The target, an HNH endonuclease signature motif containing protein from Paenibacillaceae (possibly one domain of it), had this sequence: MTKKYSKSAIAQAKRKQLLKEVPNTLRTWQIELVFDHFYNECPLTGKYHNVVKDHFIPISWGSIVRKYGIGGNTYANIVPLHRSINSSKHVMNPFQWFERYGKRHEISNEKWNAVVHYIAEKHKMSVFDFTNRVNACYSEVLALRWIEKINARVESHEFIHSVYFYNALKMNLNISLIVELYGTEKTKECFHQSNTIRQISECKSWFEQNLLRI

The starting binder was a nanobody of 126 residues: QVQLQESGGGLVQAGGSLRLSCAASERTLSKYAIGWFRQGPGKEREFAAAIDPFGDSTYYADSVKGRFTISRDNDKNTVYLQMNSLKPDDTAVYYCAALEYWDFDLDYSEYRYDYWGQGTQVTVSS

In silico complex, binder last:
């Protein structure tokens, strides 16, 4: 569940903008078909109370989903979930979410695989192709979010704190490639200077060594 | 493994102020986005405020926006929640929580937060 404060004008505007950026073809009758298919139950838990519409691939991932041919506000991307599951999954990559939290929610691999098969079939893809596209899309979502913050700080002449590098490395982002592909000219210049390159190298080595001790 | 400890709770009159602190036994709380959650009597735990690891971005529940301010001092390894203009409805146990896998956006879902403090009681009298 994307927790939106329904009275916040900013949150409503952001959601409206996201719906313009993603495929937006979902009709009310399609939502009804999906819920009917699952007997108005959450297929991961079997619960039938407090079941809500879930975008399997989160809307908040934005327009990048078009590049990968997944997600959006579409018939293919809807599943009914119990509110607690929807809230837990939130805007995460669903495969990473299941890996980290599936056991906590007592979700069997069988029920999970059935949902994944359903969504992949609706996307007209094999489970393998769908999973790979979702994971690749998420990696690019993370990369774009990260570089947006970096570009903004470079543009503002603000210090780029080491935590940005730590979190990028923790999420397995290729910092050099991301800067090359998505960095502004100012950001690229900043990162090509010897001090910036040394800082990245020291952060990576330091974090790798210290992650085992922290 | 991050062990979080809240402090600064207590009894305060309506209209008053309190500052809550969240400290970690780990040396590097700055690695985590931090959220404050609260649970009032007979209510479910709800989101109050969140701050990213460096303090560049903050997010507030509508019920506290304008009255509460989240901040952090990474040199002291501490996150603060300054609560002003307190109301009896703010009476709750307040929890700080740390988000291990920060995806460069703030997250207000309590199910995303991996490490939790034991809570500190705030009581606002009429």
């Amino acid at each position: 569940m994307t927790k939106k404060y329904s009275k916040s004008a900013i949150a409503q505007a952001k959601r409206k903008q996201l719906l313009k950026e993603v495929p937006n073809t979902l009709r009310t009758w399609q939502i009804e078909l999906v819920f009917d298919h699952f007997y108005n139950e959450c297929p991961l838990t079997g619960k039938y109370h407090n079941v809500v519409k879930d975008h399997f691939i989160p809307i908040s991932w934005g327009s990048i989903v078009r590049k990968y041919g997944i997600g959006g506000n579409t018939y293919a991307n809807i599943v009914p979930l119990h509110r607690s599951i929807n809230s837990s999954k939130h805007v995460m990559n669903p495969f990473q979410w299941f890996e980290r939290y599936g056991k906590r929610h007592e979700i069997s691999n069988e029920k999970w695989n059935a949902v994944v098969h359903y969504i992949a079939e609706k996307h007209k893809m094999s489970v393998f192709d769908f999973t790979n596209r979702v994971n690749a899309c998420y990696s690019e979502v993370l990369a774009l979010r990260w570089i947006e913050k970096i570009n903004a700080r470079v543009e503002s002449h603000e210090f780029i704190h080491s935590v940005y590098f730590y979190n990028a490395l923790k999420m397995n982002l290729n910092i050099s490639l991301i800067v090359e592909l998505y960095g502004t000219e100012k950001t690229k210049e900043c990162f090509h200077q010897s001090n910036t390159i040394r800082q990245i190298s020291e952060c990576k080595s330091w974090f790798e060594q210290n992650l085992l001790r922290i | 493994q991050v062990q979080l400890q809240e402090s600064g709770g207590g009894l305060v009159q309506a209209g008053g102020s309190l500052r809550l602190s969240c400290a970690a036994s780990e040396r590097t709380l700055s690695k985590y986005a931090i959220g404050w959650f609260r649970q009032g009597p007979g209510k479910e735990r709800e989101f109050a405020a969140a701050i990213d690891p460096f303090g560049d971005s903050t997010y507030y529940a509508d019920s506290v926006k304008g009255r509460f301010t989240i901040s952090r001092d990474n040199d002291k390894n501490t996150v603060y929640l300054q609560m002003n203009s307190l109301k009896p409805d703010d009476t709750a146990v307040y929890y700080c929580a740390a988000l291990e896998y920060w995806d460069f956006d703030l997250d207000y879902s309590e199910y995303r937060y991996d490490y939790w403090g034991q809570g500190t009681q705030v009581t606002v009298s009429s």

The site was largely helical and rich in basic and aromatic side chains. The binder's CDR1 and CDR2 loops met a patch around target Val163, Tyr164 and Tyr166. Its acidic CDR3 engaged target Arg145, Lys149 and Lys170 and extended to the target's Ser87 to Met92 segment. Residues are numbered sequentially along each chain, not by an antibody scheme.

All structures and changes in binding described here were computed, and none was measured. Each variant was made from, and compared with, the best design so far, called the parent.

## Variant 1: positions 59, 101 and 112

Glutamine in place of binder Tyr59, glycine in place of Tyr101 and leucine in place of Arg112 were predicted to diminish binding greatly. In the parent, binder Tyr101 lay against target Arg100 and Lys170, and binder Arg112 against target Met92, while Tyr59 had no lasting contact. The variant could not be placed reliably on the target. Glycine removed an aromatic surface and may also have loosened CDR3.

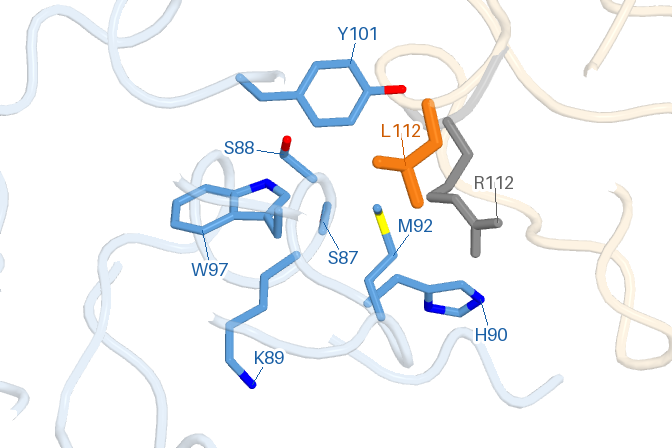
Leucine in place of Arg112 near target Met92, laid onto the parent's pose, with the old side chain gray, the new one orange and target residues blue. Only one of the repeated predictions is pictured each time, with dashes for its possible hydrogen bonds; the text goes by what most predictions agree on, which may be fewer bonds.

## Variant 2: positions 54, 56 and 104

With threonine in place of Phe54, tyrosine in place of Asp56 and leucine in place of Phe104, the binder underperformed badly in silico. Phe54 had covered target Arg153, His161, Val163 and Tyr164, and Phe104 had nestled among residues including target Arg145, Trp146 and Lys149. Asp56 had formed a salt bridge with target Arg153. Losing two rings and a charge may explain why no dependable binding mode emerged.

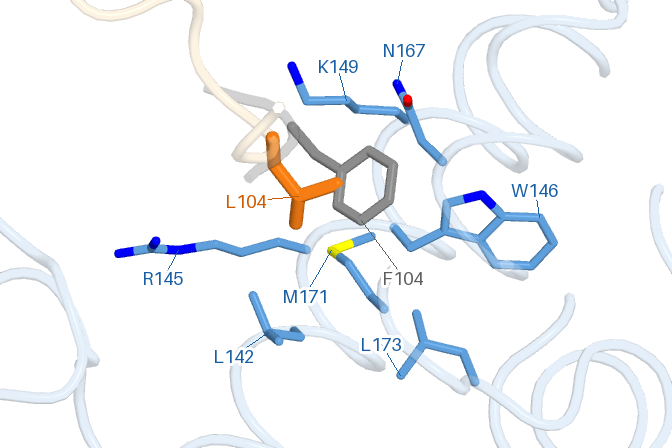
Leucine in place of Phe104, among target Arg145, Trp146 and Lys149.

## Variant 3: positions 103, 104 and 107

Tyrosine in place of Asp103, serine in place of Phe104 and histidine in place of Asp107 were together predicted to be strongly deleterious. Asp103 had held target Arg145 through a salt bridge and a backbone hydrogen bond, and Asp107 had hydrogen-bonded to target His90. The new contacts were uncertain, but tyrosine lacks the charge for that bridge, and serine offers little of a phenyl ring's nonpolar surface.

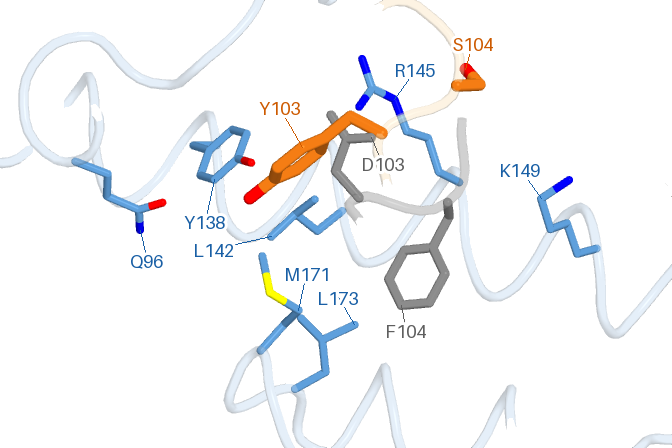
Serine in place of Phe104 and tyrosine in place of Asp103, laid onto the parent's pose near target Leu142, Arg145 and Lys149.

## Variant 4: positions 26 and 114

Leucine in place of Glu26, with asparagine in place of Asp114, was expected to give a much weaker binder. Glu26 had only grazed target Ile214, and Asp114 had hydrogen-bonded to target Tyr101. These modest contacts hardly explained the loss, and the variant had no trustworthy pose. Removing two negative charges may have reduced attraction to the basic site.

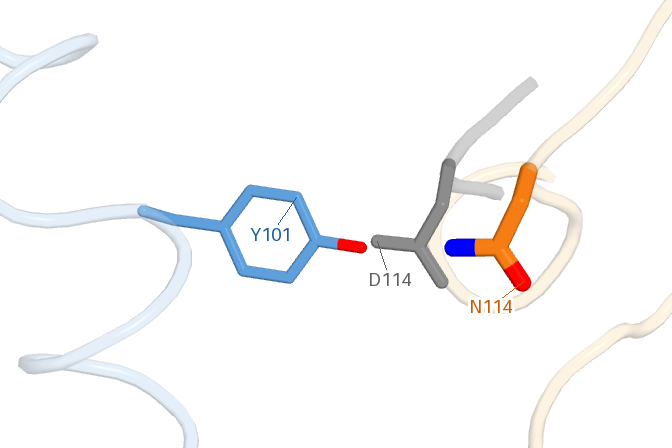
Asparagine in place of Asp114, beside target Tyr101.

## Variant 5: positions 56 and 108

The variant with glutamate in place of Asp56 and phenylalanine in place of Tyr108 underperformed in silico. Asp56 had paired with target Arg153 and hydrogen-bonded to target Tyr164, while Tyr108 had rested on target His90. Although both mutations were conservative, the complex became uncertain. Glutamate's extra methylene may have suited the two polar partners poorly, though the lost hydroxyl could also have mattered.

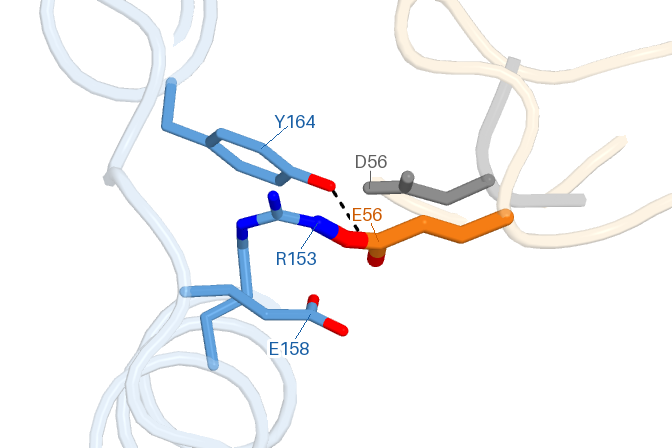
Glutamate in place of Asp56, near target Arg153, Glu158 and Tyr164.

## Variant 6: positions 31 and 104

Phenylalanine in place of Lys31 and isoleucine in place of Phe104 were predicted to diminish binding sharply. Lys31 had leaned on target Tyr166, and Phe104 had occupied the pocket beside target Trp146. No convincing arrangement was found for the variant. Branched isoleucine was plausibly a poor substitute for a flat ring, but its effect was not isolated.

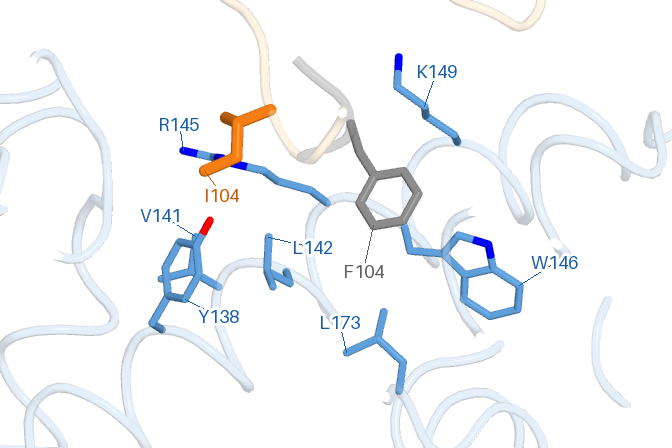
Isoleucine in place of Phe104, laid onto the parent's pose among target Arg145, Trp146 and Leu173.

## Variant 7: positions 112 and 114

Aspartate in place of Arg112 and glutamate in place of Asp114 caused the binder to underperform severely in silico. The original residues had contacted target Met92 and Tyr101, respectively, and their replacements could not be located with confidence. Extra negative charge was apparently not useful everywhere, perhaps because short aspartate could not reproduce the packing of arginine's long side chain.

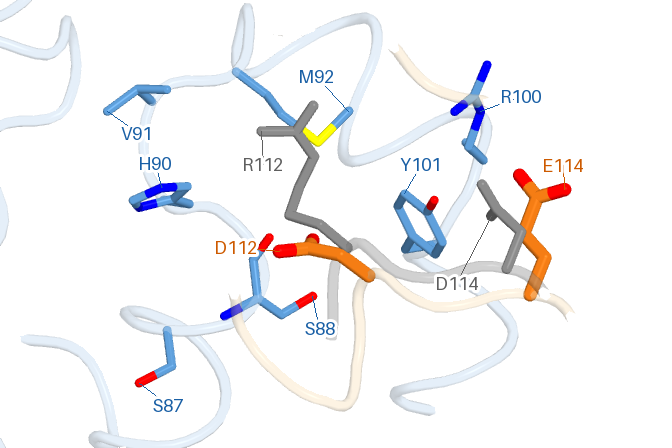
Aspartate in place of Arg112 and glutamate in place of Asp114, near target Met92, Arg100 and Tyr101.

## Variant 8: positions 52, 103 and 108

Glycine in place of Asp52, alanine in place of Asp103 and threonine in place of Tyr108 were predicted to be highly deleterious. Asp52 had merely brushed target Lys149, whereas Asp103 had paired with target Arg145 and Tyr108 had lain against target His90. The variant's pose was unresolved. The missing salt bridge was one plausible cause, alongside the lost ring and glycine's flexibility.

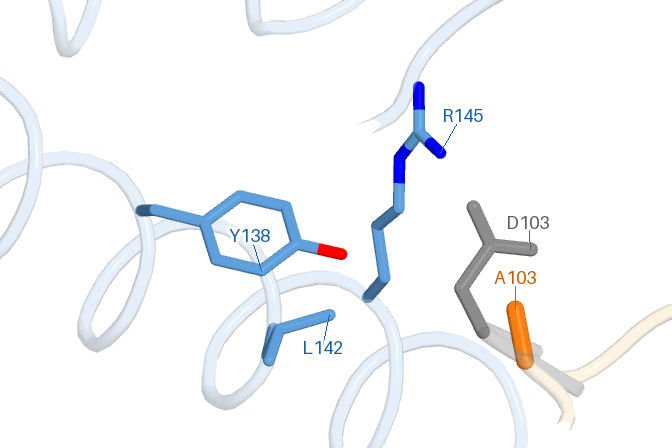
Alanine in place of Asp103, near target Tyr138, Leu142 and Arg145.

## Variant 9: positions 103 and 109

Carrying glutamate in place of Asp103 and glutamine in place of Ser109, this variant was expected to be a far weaker binder. Ser109 had hydrogen-bonded to the backbone of target Ser87 and touched target His90, while Asp103 had engaged target Arg145. No reliable complex emerged. Both mutations kept polarity but added length, suggesting that spacing mattered at one or both positions.

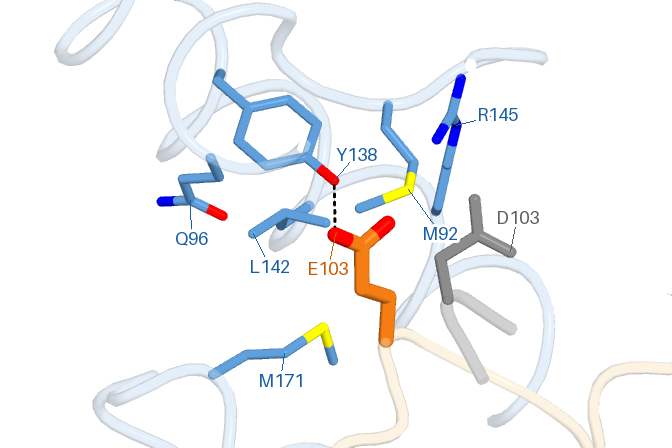
Glutamate in place of Asp103, near target Tyr138, Arg145 and Met171.

## Variant 10: positions 31, 52 and 108

Phenylalanine in place of Lys31, glutamate in place of Asp52 and phenylalanine in place of Tyr108 were predicted to boost binding, and this variant became the parent. Phe31 kept the contact with target Tyr166 and added target Val163 and Trp206, nonpolar neighbors suited to an aromatic ring. Glu52 formed a salt bridge with target Lys149, which the shorter aspartate had scarcely reached. Phe108 had no stable contact, giving up target His90, while binder Asp105 gained a salt bridge with target Lys14.

Better packing and charge pairing probably contributed, though no mutation was tested alone. Both phenylalanines had appeared in variants that underperformed, so a poor combination did not rule out each of its members.

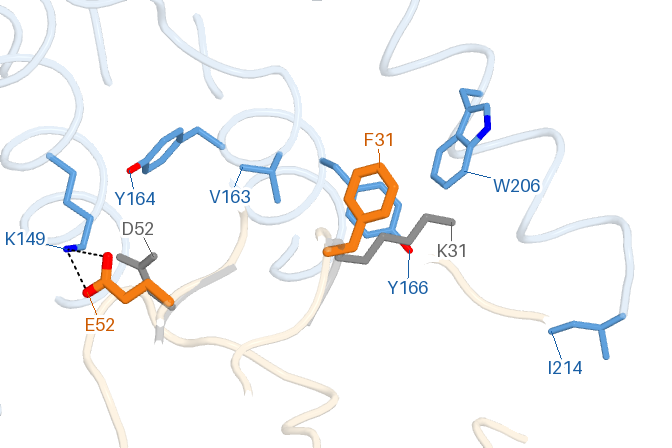
Phenylalanine in place of Lys31 and glutamate in place of Asp52, with target Lys149, Val163, Tyr166 and Trp206.

## Variant 11: positions 103 and 113

With alanine in place of Asp103 and asparagine in place of Tyr113, the binder greatly underperformed its new parent in silico. Tyr113 had made no persistent contact, whereas Asp103 had still paired with target Arg145. The variant could not be positioned reliably. Loss of the carboxylate was again a reasonable explanation, although Tyr113 might have supported the loop's shape.

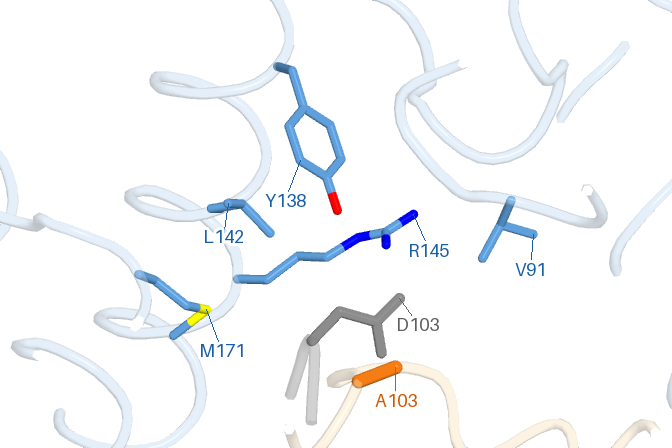
Alanine in place of Asp103, near target Val91, Tyr138 and Arg145.

## Variant 12: positions 54 and 107

Leucine in place of Phe54 and asparagine in place of Asp107 were predicted to be strongly beneficial, and both were carried forward. Leu54 retained target His161 and Val163 as neighbors and added Tyr164. Asn107 exchanged a hydrogen bond to target His90 for bonds to the backbone of target Ser87 and Ser88. Unlike a carboxylate, an amide can donate hydrogen bonds to backbone carbonyls, which may have favored the switch.

The binder also shifted. Its Ser109 settled against target Ser88, and its Tyr111 gained a backbone hydrogen bond to target Arg104. In exchange, binder Phe31, Tyr101 and Asp105 lost their respective contacts with target Trp206, Lys170 and Lys14, and binder Asp56 approached the like-charged target Glu158. The predicted gain may therefore have reflected the fit as a whole.

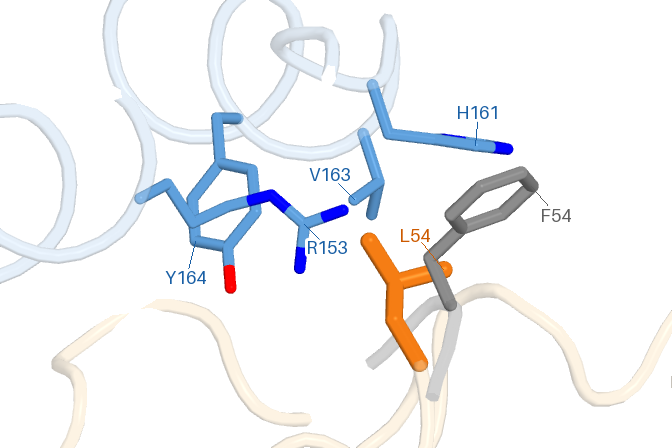
Leucine in place of Phe54, with target His161, Val163 and Tyr164.

## Variant 13: positions 100, 102 and 107

Asparagine in place of Glu100, histidine in place of Trp102 and leucine in place of Asn107 were expected to yield a much weaker binder. Glu100 had formed a salt bridge with target Lys170, while Trp102 had only skimmed target Asn167 and Met171. The new pose was uncertain, but neutral Asn100 could not keep that bridge, nor could a leucine side chain hydrogen-bond to the target backbone as Asn107 had.

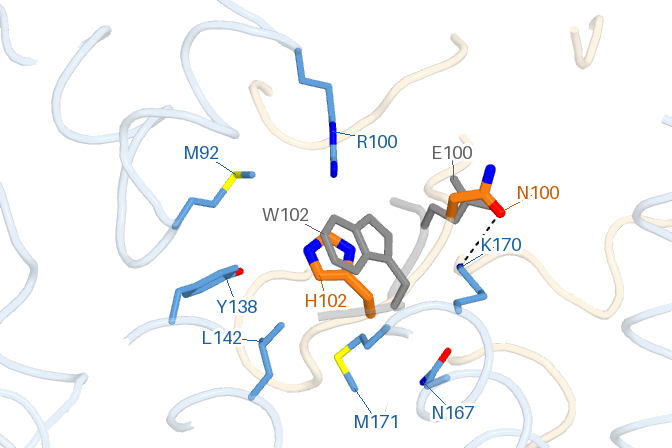
Histidine in place of Trp102 and asparagine in place of Glu100, near target Asn167, Lys170 and Met171.

## Variant 14: positions 103, 111 and 112

Tyrosine in place of Asp103, asparagine in place of Tyr111 and lysine in place of Arg112 were predicted to diminish binding substantially. Tyr103 rested on target Leu142 and Met171 but lacked aspartate's hydrogen bonds to target Tyr138 and Arg145. Asn111 kept the backbone bond to target Arg104, yet lost the ring's packing against target Arg104 and His105. Lys112 preserved arginine's contacts with target Ser88 and Tyr101.

Binder Phe31 regained target Trp206, and binder Asp56 was no longer close to target Glu158. The losses at positions 103 and 111 seemingly outweighed these gains.

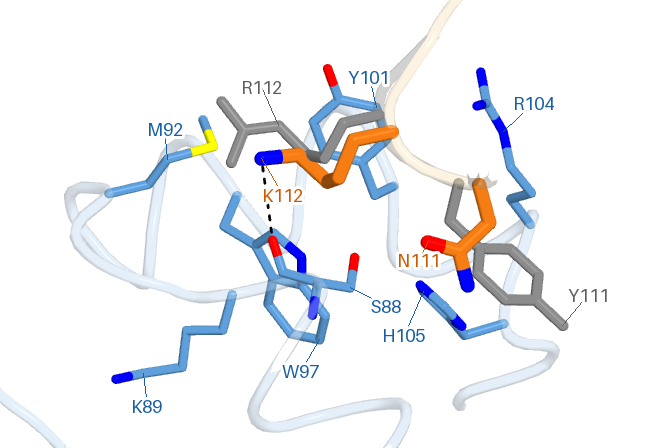
Lysine in place of Arg112 and asparagine in place of Tyr111, with target Ser88, Tyr101, Arg104 and His105.

## Variant 15: positions 52 and 111

Aspartate in place of Glu52, a reversion, and proline in place of Tyr111 made the binder underperform by a wide margin in silico. The salt bridge to target Lys149 disappeared, consistent with a need for glutamate's reach. Pro111 touched target Ser88 and His105 and kept the backbone bond to target Arg104.

Nearby, binder Asn107 lost its bonds to the target backbone, and Ser109 traded packing on target Ser88 for a bond to the backbone of target Ser87. New contacts from binder Arg112 to target Met92 and Tyr101 apparently did not compensate.

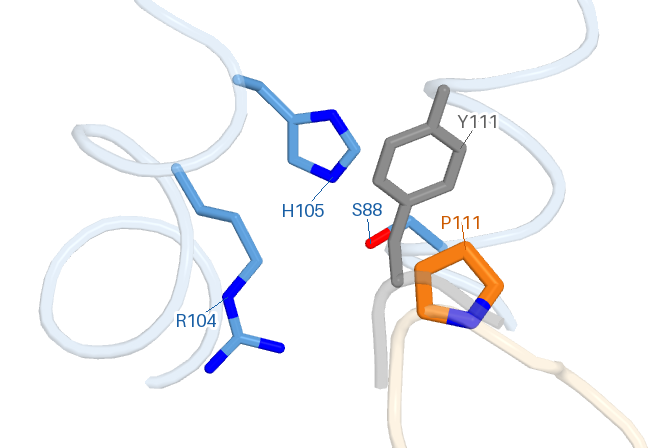
Proline in place of Tyr111, with target Ser88, Arg104 and His105.

## Variant 16: positions 104, 109 and 112

Tryptophan in place of Phe104, tyrosine in place of Ser109 and lysine in place of Arg112 were predicted to be severely deleterious. Phe104 had been surrounded by target Arg145, Trp146, Lys149, Asn167 and Met171, while Ser109 and Arg112 had both adjoined target Ser88. The larger rings may have crowded these sites, although the lack of a credible pose left this uncertain.

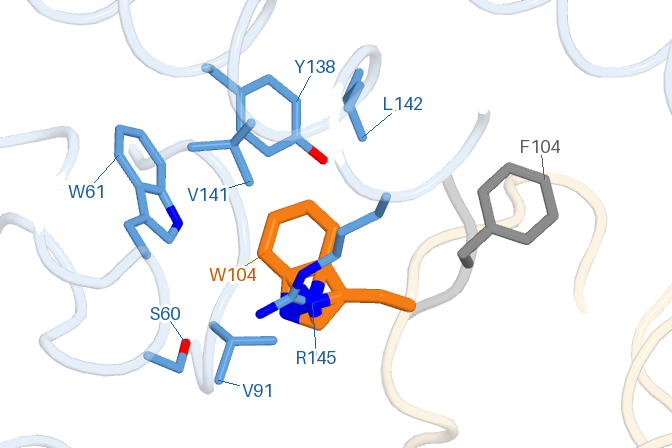
Tryptophan in place of Phe104, near target Tyr138, Leu142 and Arg145.

## The resulting design and its interface

Variant 12 was the best overall and far outperformed the starting nanobody in silico. It carried Phe31, Glu52 and Phe108 from variant 10, together with Leu54 and Asn107.

Its sequence was: QVQLQESGGGLVQAGGSLRLSCAASERTLSFYAIGWFRQGPGKEREFAAAIEPLGDSTYYADSVKGRFTISRDNDKNTVYLQMNSLKPDDTAVYYCAALEYWDFDLNFSEYRYDYWGQGTQVTVSS

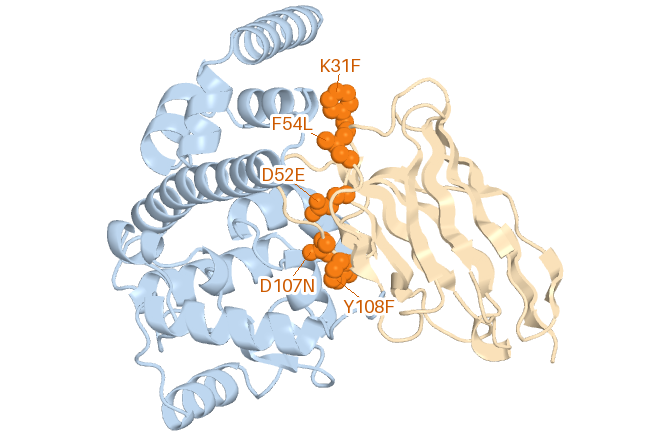
The whole final complex, with the target pale blue, the binder pale orange and the side chains that differ from the start as orange spheres.

The predictions favored acidic binder residues placed to meet the target's positive charges: Glu52 with Lys149, Asp56 with Arg153, Glu100 with Lys170, and Asp114 with Arg100 and Arg104. They also favored keeping binder Asp103, which ended up hydrogen-bonded to target Tyr138 and Arg145.

For packing, the preferred binder had phenylalanine at 104 beside target Trp146, phenylalanine at 31 and leucine at 54 around target Val163, and tyrosine at 111 against target Arg104 and His105. Around target Ser87 and Ser88, it used an amide at 107, a small serine at 109 and a long arginine at 112.

The predictions disfavored every combination that replaced Asp103, Phe104, Tyr111, Arg112 or Asp114, even conservatively. Since mutations always came in groups, these were cautions rather than proof about single residues. Charge alone appeared insufficient: the favored design had the longer acid at position 52 but the shorter one at 56, 103 and 114.